# A nanobody against a DUF5753 domain-containing protein

The target was a DUF5753 domain-containing protein from Streptosporangiaceae, possibly a single domain of it. Its site consisted mainly of strands and loops, with a helix alongside.

Target sequence: MSICAHRLACEEETRHQRLAMLRHALQQQGHPSTLVRHRHGRWSLKSGGQTVYCGGADGVYAYITQHGLILVPADDDNLAHAVQRLIDGHLR

Starting nanobody: QVQLVESGGGLVQAEGSLRLSCLVSGDVFFFLFAGWYRQAPGKQREFVARILYDDSTKYADSVRGRFTISKDNSKKTLYLQMGSLQPEDTAVYYCRLSSYYDYWGQGTQVTVSS

Residues are numbered sequentially along each chain, not by an antibody scheme. All structures, and every gain, loss or neutral effect below, were computed rather than measured. Each round edited the parent, the best nanobody so far, and was compared with it.

## CDR1 and CDR3 at the target's loops

In round 1, Phe29Ser and Phe30Gln were predicted to strengthen binding greatly. Ser29 gave up a marginal contact with target His67, while Gln30 still lay against target Ile70. The pose shifted, bringing binder Leu32 and Phe33 onto target Val60, and this better seating may explain the gain. Both edits were carried forward.

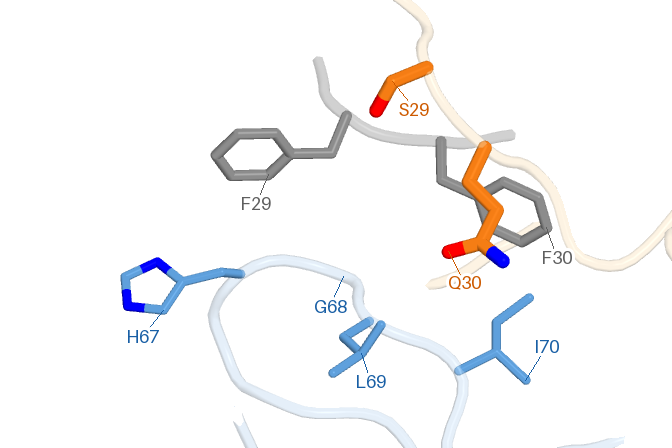
Phe29Ser and Phe30Gln near target His67 and Ile70, with old side chains gray, new ones orange and target residues blue. Throughout, dashed lines are the polar contacts of just the one model drawn; the text counts only contacts that most of the models share.

Round 2 combined Gln30Tyr, Phe33Asp, Arg96Glu and Tyr100Met, and was strongly disfavored by the calculation. No reliable complex emerged. The new carboxylates may have been poor neighbors for target Asp58.

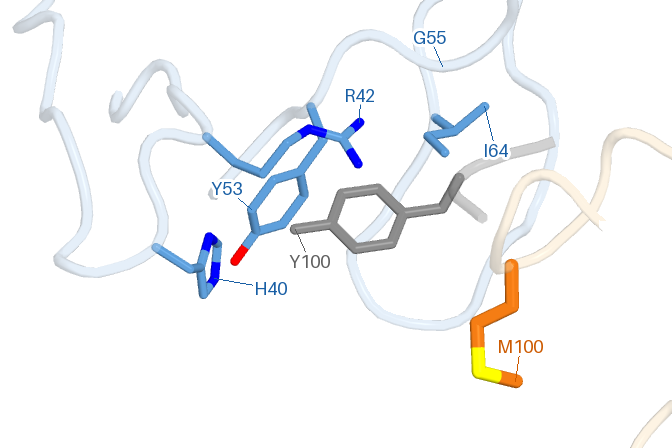
Tyr100Met, overlaid on the parent's pose, near target Arg42, Tyr53 and Ile64.

With Gln30Phe and Ser98Ala in round 3, predicted binding was reduced. Ala98 rested on target Gly56, but Phe30 left target Ile70 and only grazed Leu71.

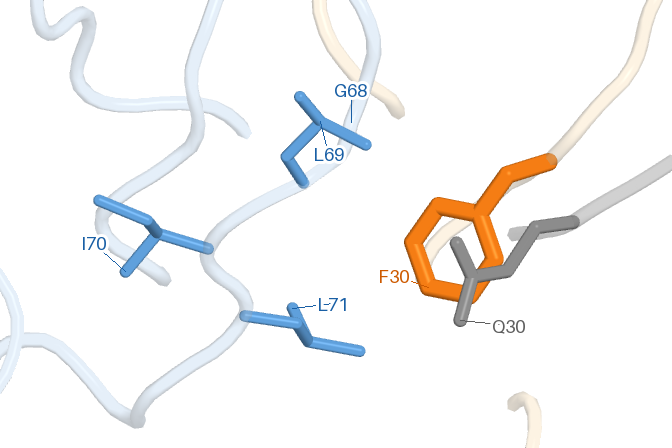
Gln30Phe near target Ile70 and Leu71.

Ser98Ile alone, in round 4, was predicted to be highly damaging. The serine had sat lightly against target Gly56 and Ala57, whereas the variant could not be placed with confidence. A bulky, branched side chain probably fitted poorly so near the target's backbone.

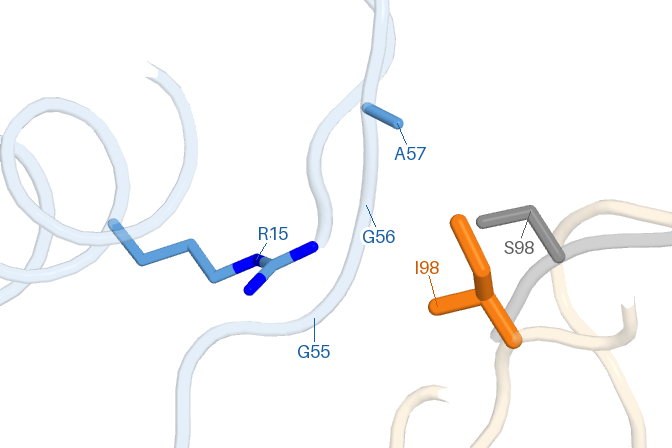
Ser98Ile beside target Gly56 and Ala57.

Round 5 paired Gln30Tyr with Leu32Ala and was predicted to weaken binding sharply. Leu32 had covered target Val60, Tyr61, Ala62 and Ile70; in the shifted pose, alanine reached only Gly55. Tyr30 moved to target Gly68 and Leu69. Lost hydrophobic burial was a plausible cause.

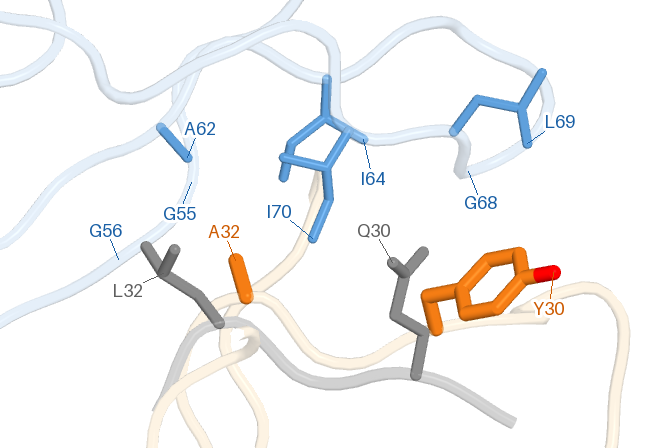
Leu32Ala and Gln30Tyr near target Gly55, Ala62, Gly68 and Ile70.

## Around target Val60 and Ile70

In round 6, Phe33Trp, Leu52Met, Ser98Leu and Tyr100Leu were together predicted to be strongly deleterious. Trp33 and Met52 kept their predecessors' partners, while Leu100 lost target Arg42. Leu98 pressed against target Gly56 and Ala57, and binder Ser99 lost its backbone hydrogen bond to Gly56, again suggesting crowding.

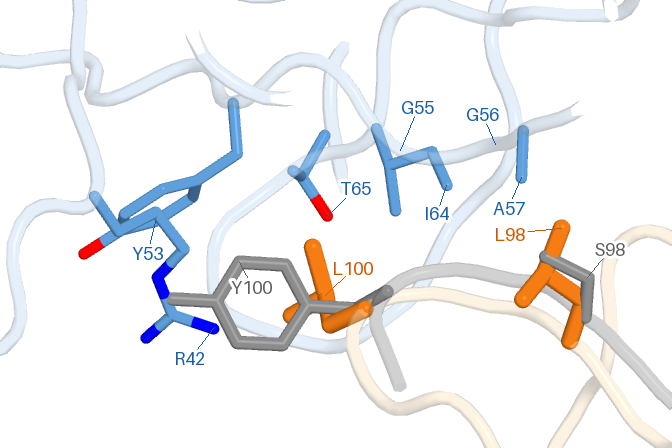
Tyr100Leu and Ser98Leu near target Tyr53, Gly56, Ala57 and Ile64.

The calculation disfavored round 7's Phe31Met and Phe33Leu. Position 31 stayed peripheral, but Leu33 touched only target Ala57, where the phenyl ring had also reached Val60. Leucine may have been too short to span both.

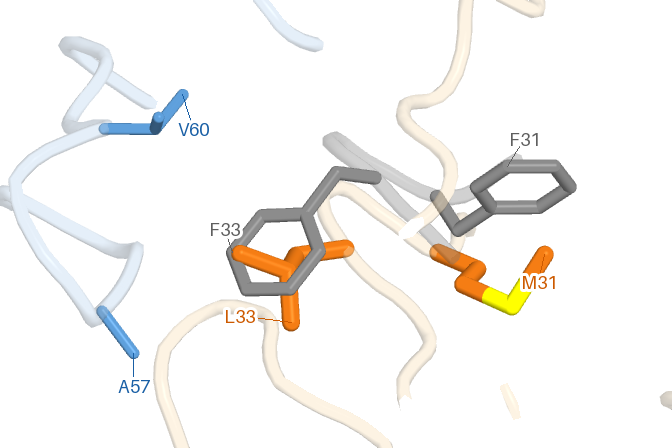
Phe33Leu and Phe31Met, with target Ala57 and Val60.

Round 8's lone edit, Tyr53Val in CDR2, was predicted to weaken binding. The binder's tyrosine had leaned on target Ile70, while valine found no stable partner. New salt bridges elsewhere apparently did not compensate.

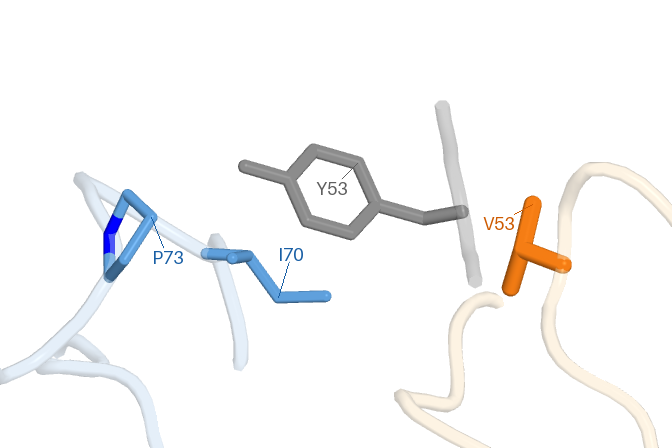
Binder Tyr53Val near target Ile70 and Pro73.

Ser29Gln, Gln30Phe, Lys58Asp and Ser98Val, in round 9, were predicted to be deleterious. Binder positions 29 and 58 remained out of steady contact. Phe30 moved to target Ile64 and Gly68, Val98 met target Gly56 and Ala57, and binder Leu32 lost Ile70. Uncovering that isoleucine may have been costly.

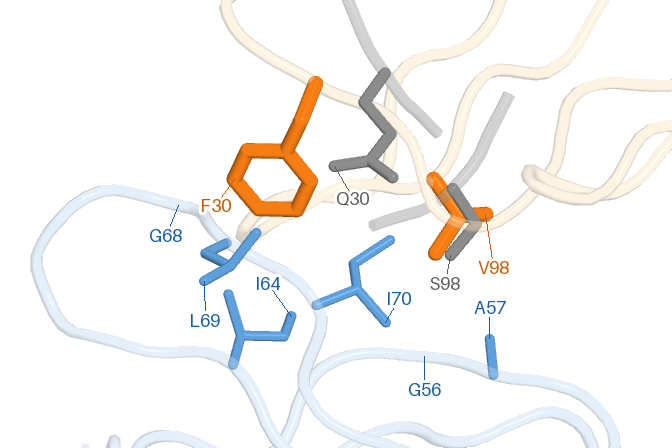
Gln30Phe and Ser98Val near target Gly56, Ala57, Ile64 and Gly68.

## The CDR3 tip and the target's strands

Round 10 tested Tyr100Leu alone, and predicted binding was improved. Leucine kept the backbone hydrogen bond to target Arg42 and the contact with target Tyr53, but no longer lay against Arg42 or Ile64. The contacts did not explain the gain, though it suggested that round 6 had suffered from its other edits. This variant became the parent.

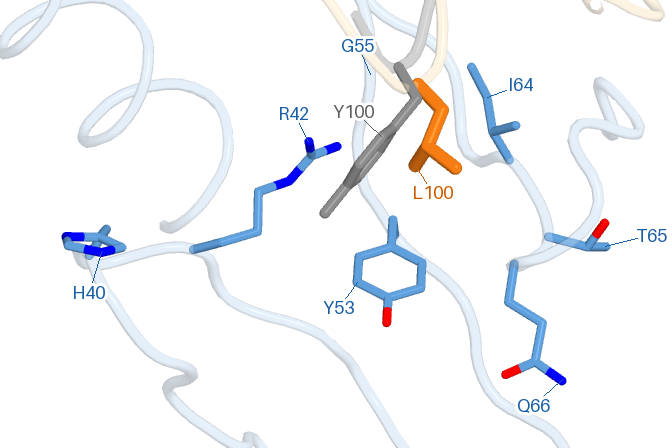
Tyr100Leu among target Arg42, Tyr53 and Ile64.

Leu32Ile, in round 11, was predicted to be roughly neutral. Isoleucine retained target Ala62 and Ile70 and traded Val60 and Tyr61 for Gly55, so either isomer seemed to fill the space. The parent stayed as it was.

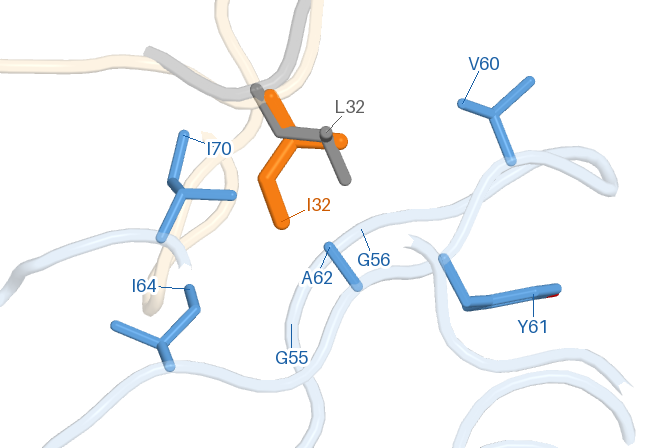
Leu32Ile near target Gly55, Val60, Ala62 and Ile70.

For round 12's Gln30Gly, Leu100Pro, Tyr101His and Asp102Asn, predicted binding was greatly reduced. His101 touched target Arg42 more fully and Asn102 stayed marginal. Gly30 lost target Ile70 and Pro100 lost target Tyr53, and those losses probably outweighed salt bridges gained elsewhere.

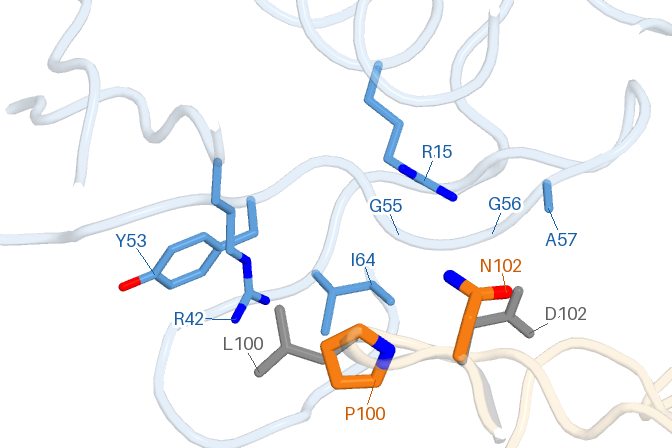
Leu100Pro and Asp102Asn near target Arg15, Arg42 and Tyr53.

Round 13 brought Phe31Leu, Leu32Ser, Ser99Glu and Leu100Arg, which were predicted to be very damaging. The pose shifted, Leu31 was out of contact, and Arg100 reached target Gln66 and Gly68. Ser32 kept only target Ile70, and Glu99 lacked the backbone bond to target Gly56. A small polar residue at 32 presumably covered the nonpolar patch poorly.

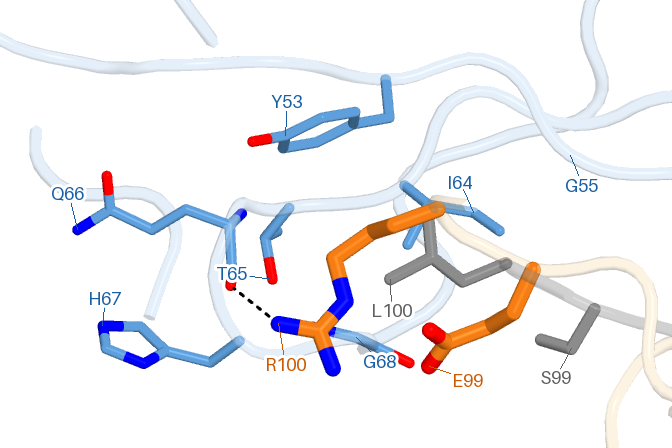
Leu100Arg and Ser99Glu near target Tyr53, Ile64, Gln66 and Gly68.

## The Gly56 loop and its surroundings

In round 14, Leu32Ile, Ala34Ile, Tyr53Ala and Ser99Pro were heavily disfavored by the calculation. Ile32 made broad contact and Ile34 had no steady partner. Ala53 let go of target Ile70, echoing round 8. Pro99, having no amide hydrogen, lost the backbone bond to target Gly56. Either loss could have contributed.

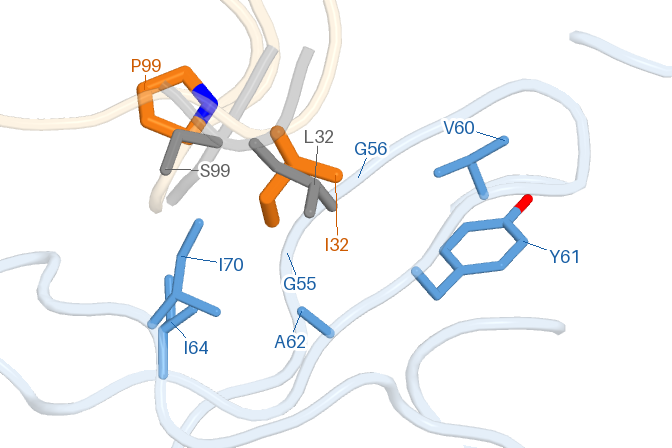
Leu32Ile and Ser99Pro near target Gly56, Ala62, Ile64 and Ile70.

Gln30Asp and Phe33Arg, in round 15, were predicted to weaken binding severely. The model gave no dependable arrangement. Both edits put charges where the parent touched nonpolar target residues (Ile70, Ala57 and Val60), which likely made burial costly.

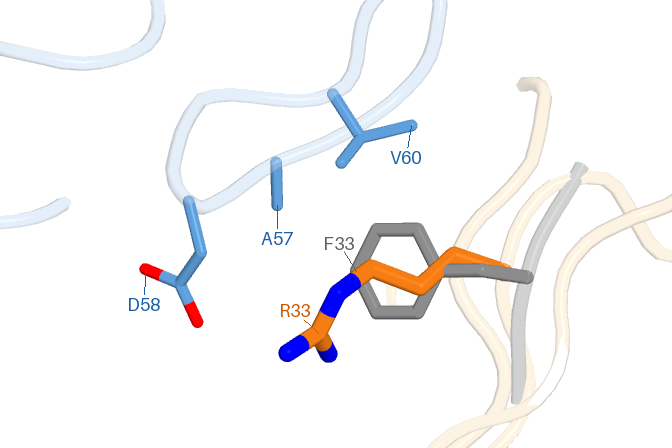
Phe33Arg near target Ala57, Asp58 and Val60.

Round 16, with Leu32Arg, Ser98Arg, Leu100Ile and Tyr101Leu, was predicted to be highly deleterious. Its docking was too uncertain to show contacts. Long, charged arginines may have suited neither the patch around target Ala62 nor the space beside Gly56.

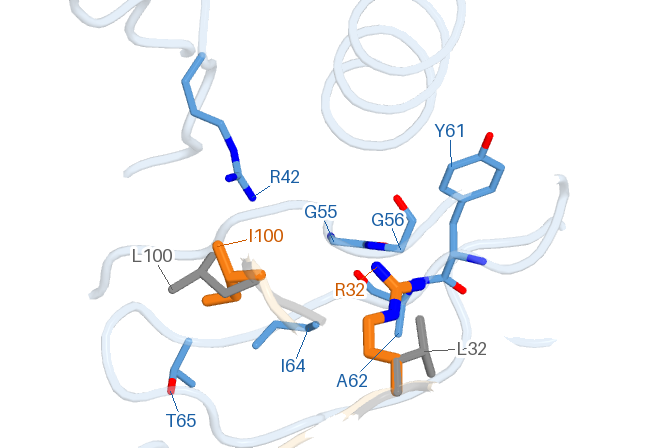
Leu32Arg and Leu100Ile, overlaid on the parent's pose, near target Arg42, Ala62 and Ile64.

Predicted binding was reduced by Ser99Asp in round 17. The backbone bond to target Gly56 survived, so the contacts offered no clear explanation. A carboxylate near target Ile64 and Ile70 may have been costly to desolvate.

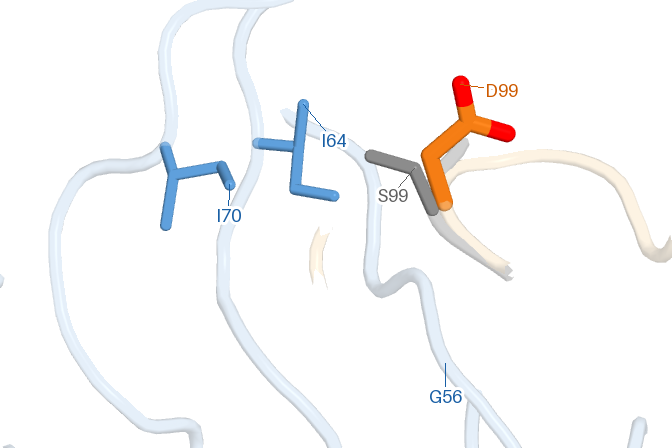
Ser99Asp near target Gly56, Ile64 and Ile70.

In round 18, Leu32Ile, Ala34Ile, Ser99Tyr and Asp102Ser were predicted to be beneficial. Tyr99 kept the backbone bond to target Gly56, lay across Ile64, Gly68 and Ile70, and hydrogen-bonded to the Gly68 backbone. Ile32 spread from target Gly55 and Gly56 to Ala62, Ile64 and Ile70, while Ile34 and Ser102 made little or no contact. Binder Arg50 and Arg96 gained salt bridges to target Asp58 and Glu11, respectively. The tyrosine was a plausible contributor, but was never tested alone. All four edits were kept.

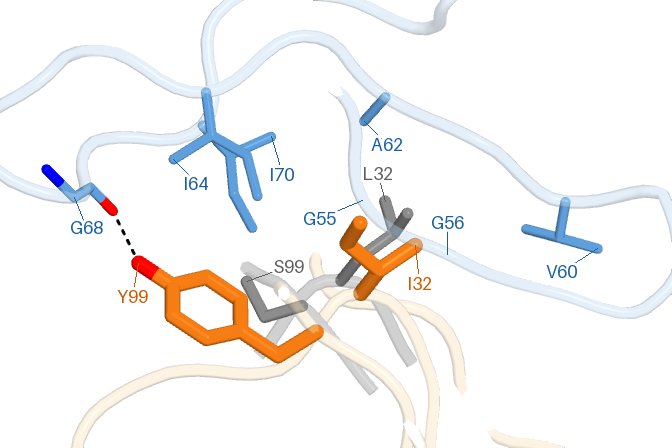
Leu32Ile and Ser99Tyr near target Gly56, Ile64, Gly68 and Ile70.

## The whole interface

Round 18 gave the best design overall, with a confidently modelled interface and predicted binding greatly improved over the start. It carried Phe29Ser, Phe30Gln, Leu32Ile, Ala34Ile, Ser99Tyr, Tyr100Leu and Asp102Ser.

Final nanobody: QVQLVESGGGLVQAEGSLRLSCLVSGDVSQFIFIGWYRQAPGKQREFVARILYDDSTKYADSVRGRFTISKDNSKKTLYLQMGSLQPEDTAVYYCRLSYLYSYWGQGTQVTVSS

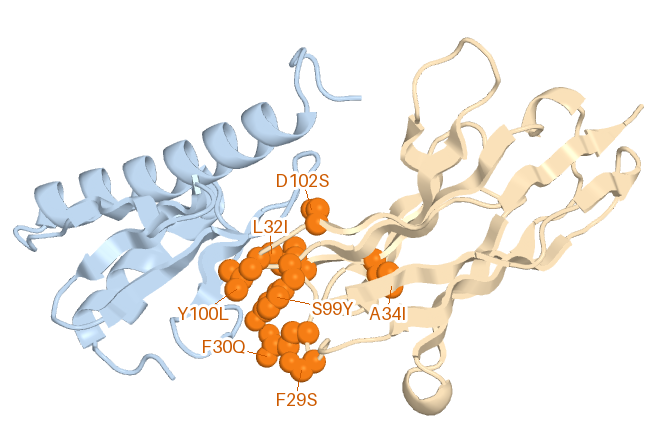
The final complex, with the target pale blue, the binder pale orange and side chains that differ from the start as orange spheres.

The predictions favored hydrophobic cover for the target's Val60, Ala62, Ile64 and Ile70. On the binder, that meant leucine or isoleucine at 32, phenylalanine at 33 and tyrosine at 53, with Leu52 alongside. In CDR3, they favored a small serine at 98, leucine at 100 against target Tyr53, and a backbone bond from 99 to target Gly56. Tyrosine at 99 was favored as part of a combination, as were Ser29 and Gln30. Binder Tyr37 and Arg50 met target Asp58, and Arg96 met Glu11, although such salt bridges also appeared in disfavored designs.

The calculations argued against bulk at 98, shrinking binder Tyr53, and aspartate at 99. With less certainty, since those edits came in groups, they also disfavored aromatics at 30, small residues at 32, charges at 30, 32 or 33, and proline at 99 or 100.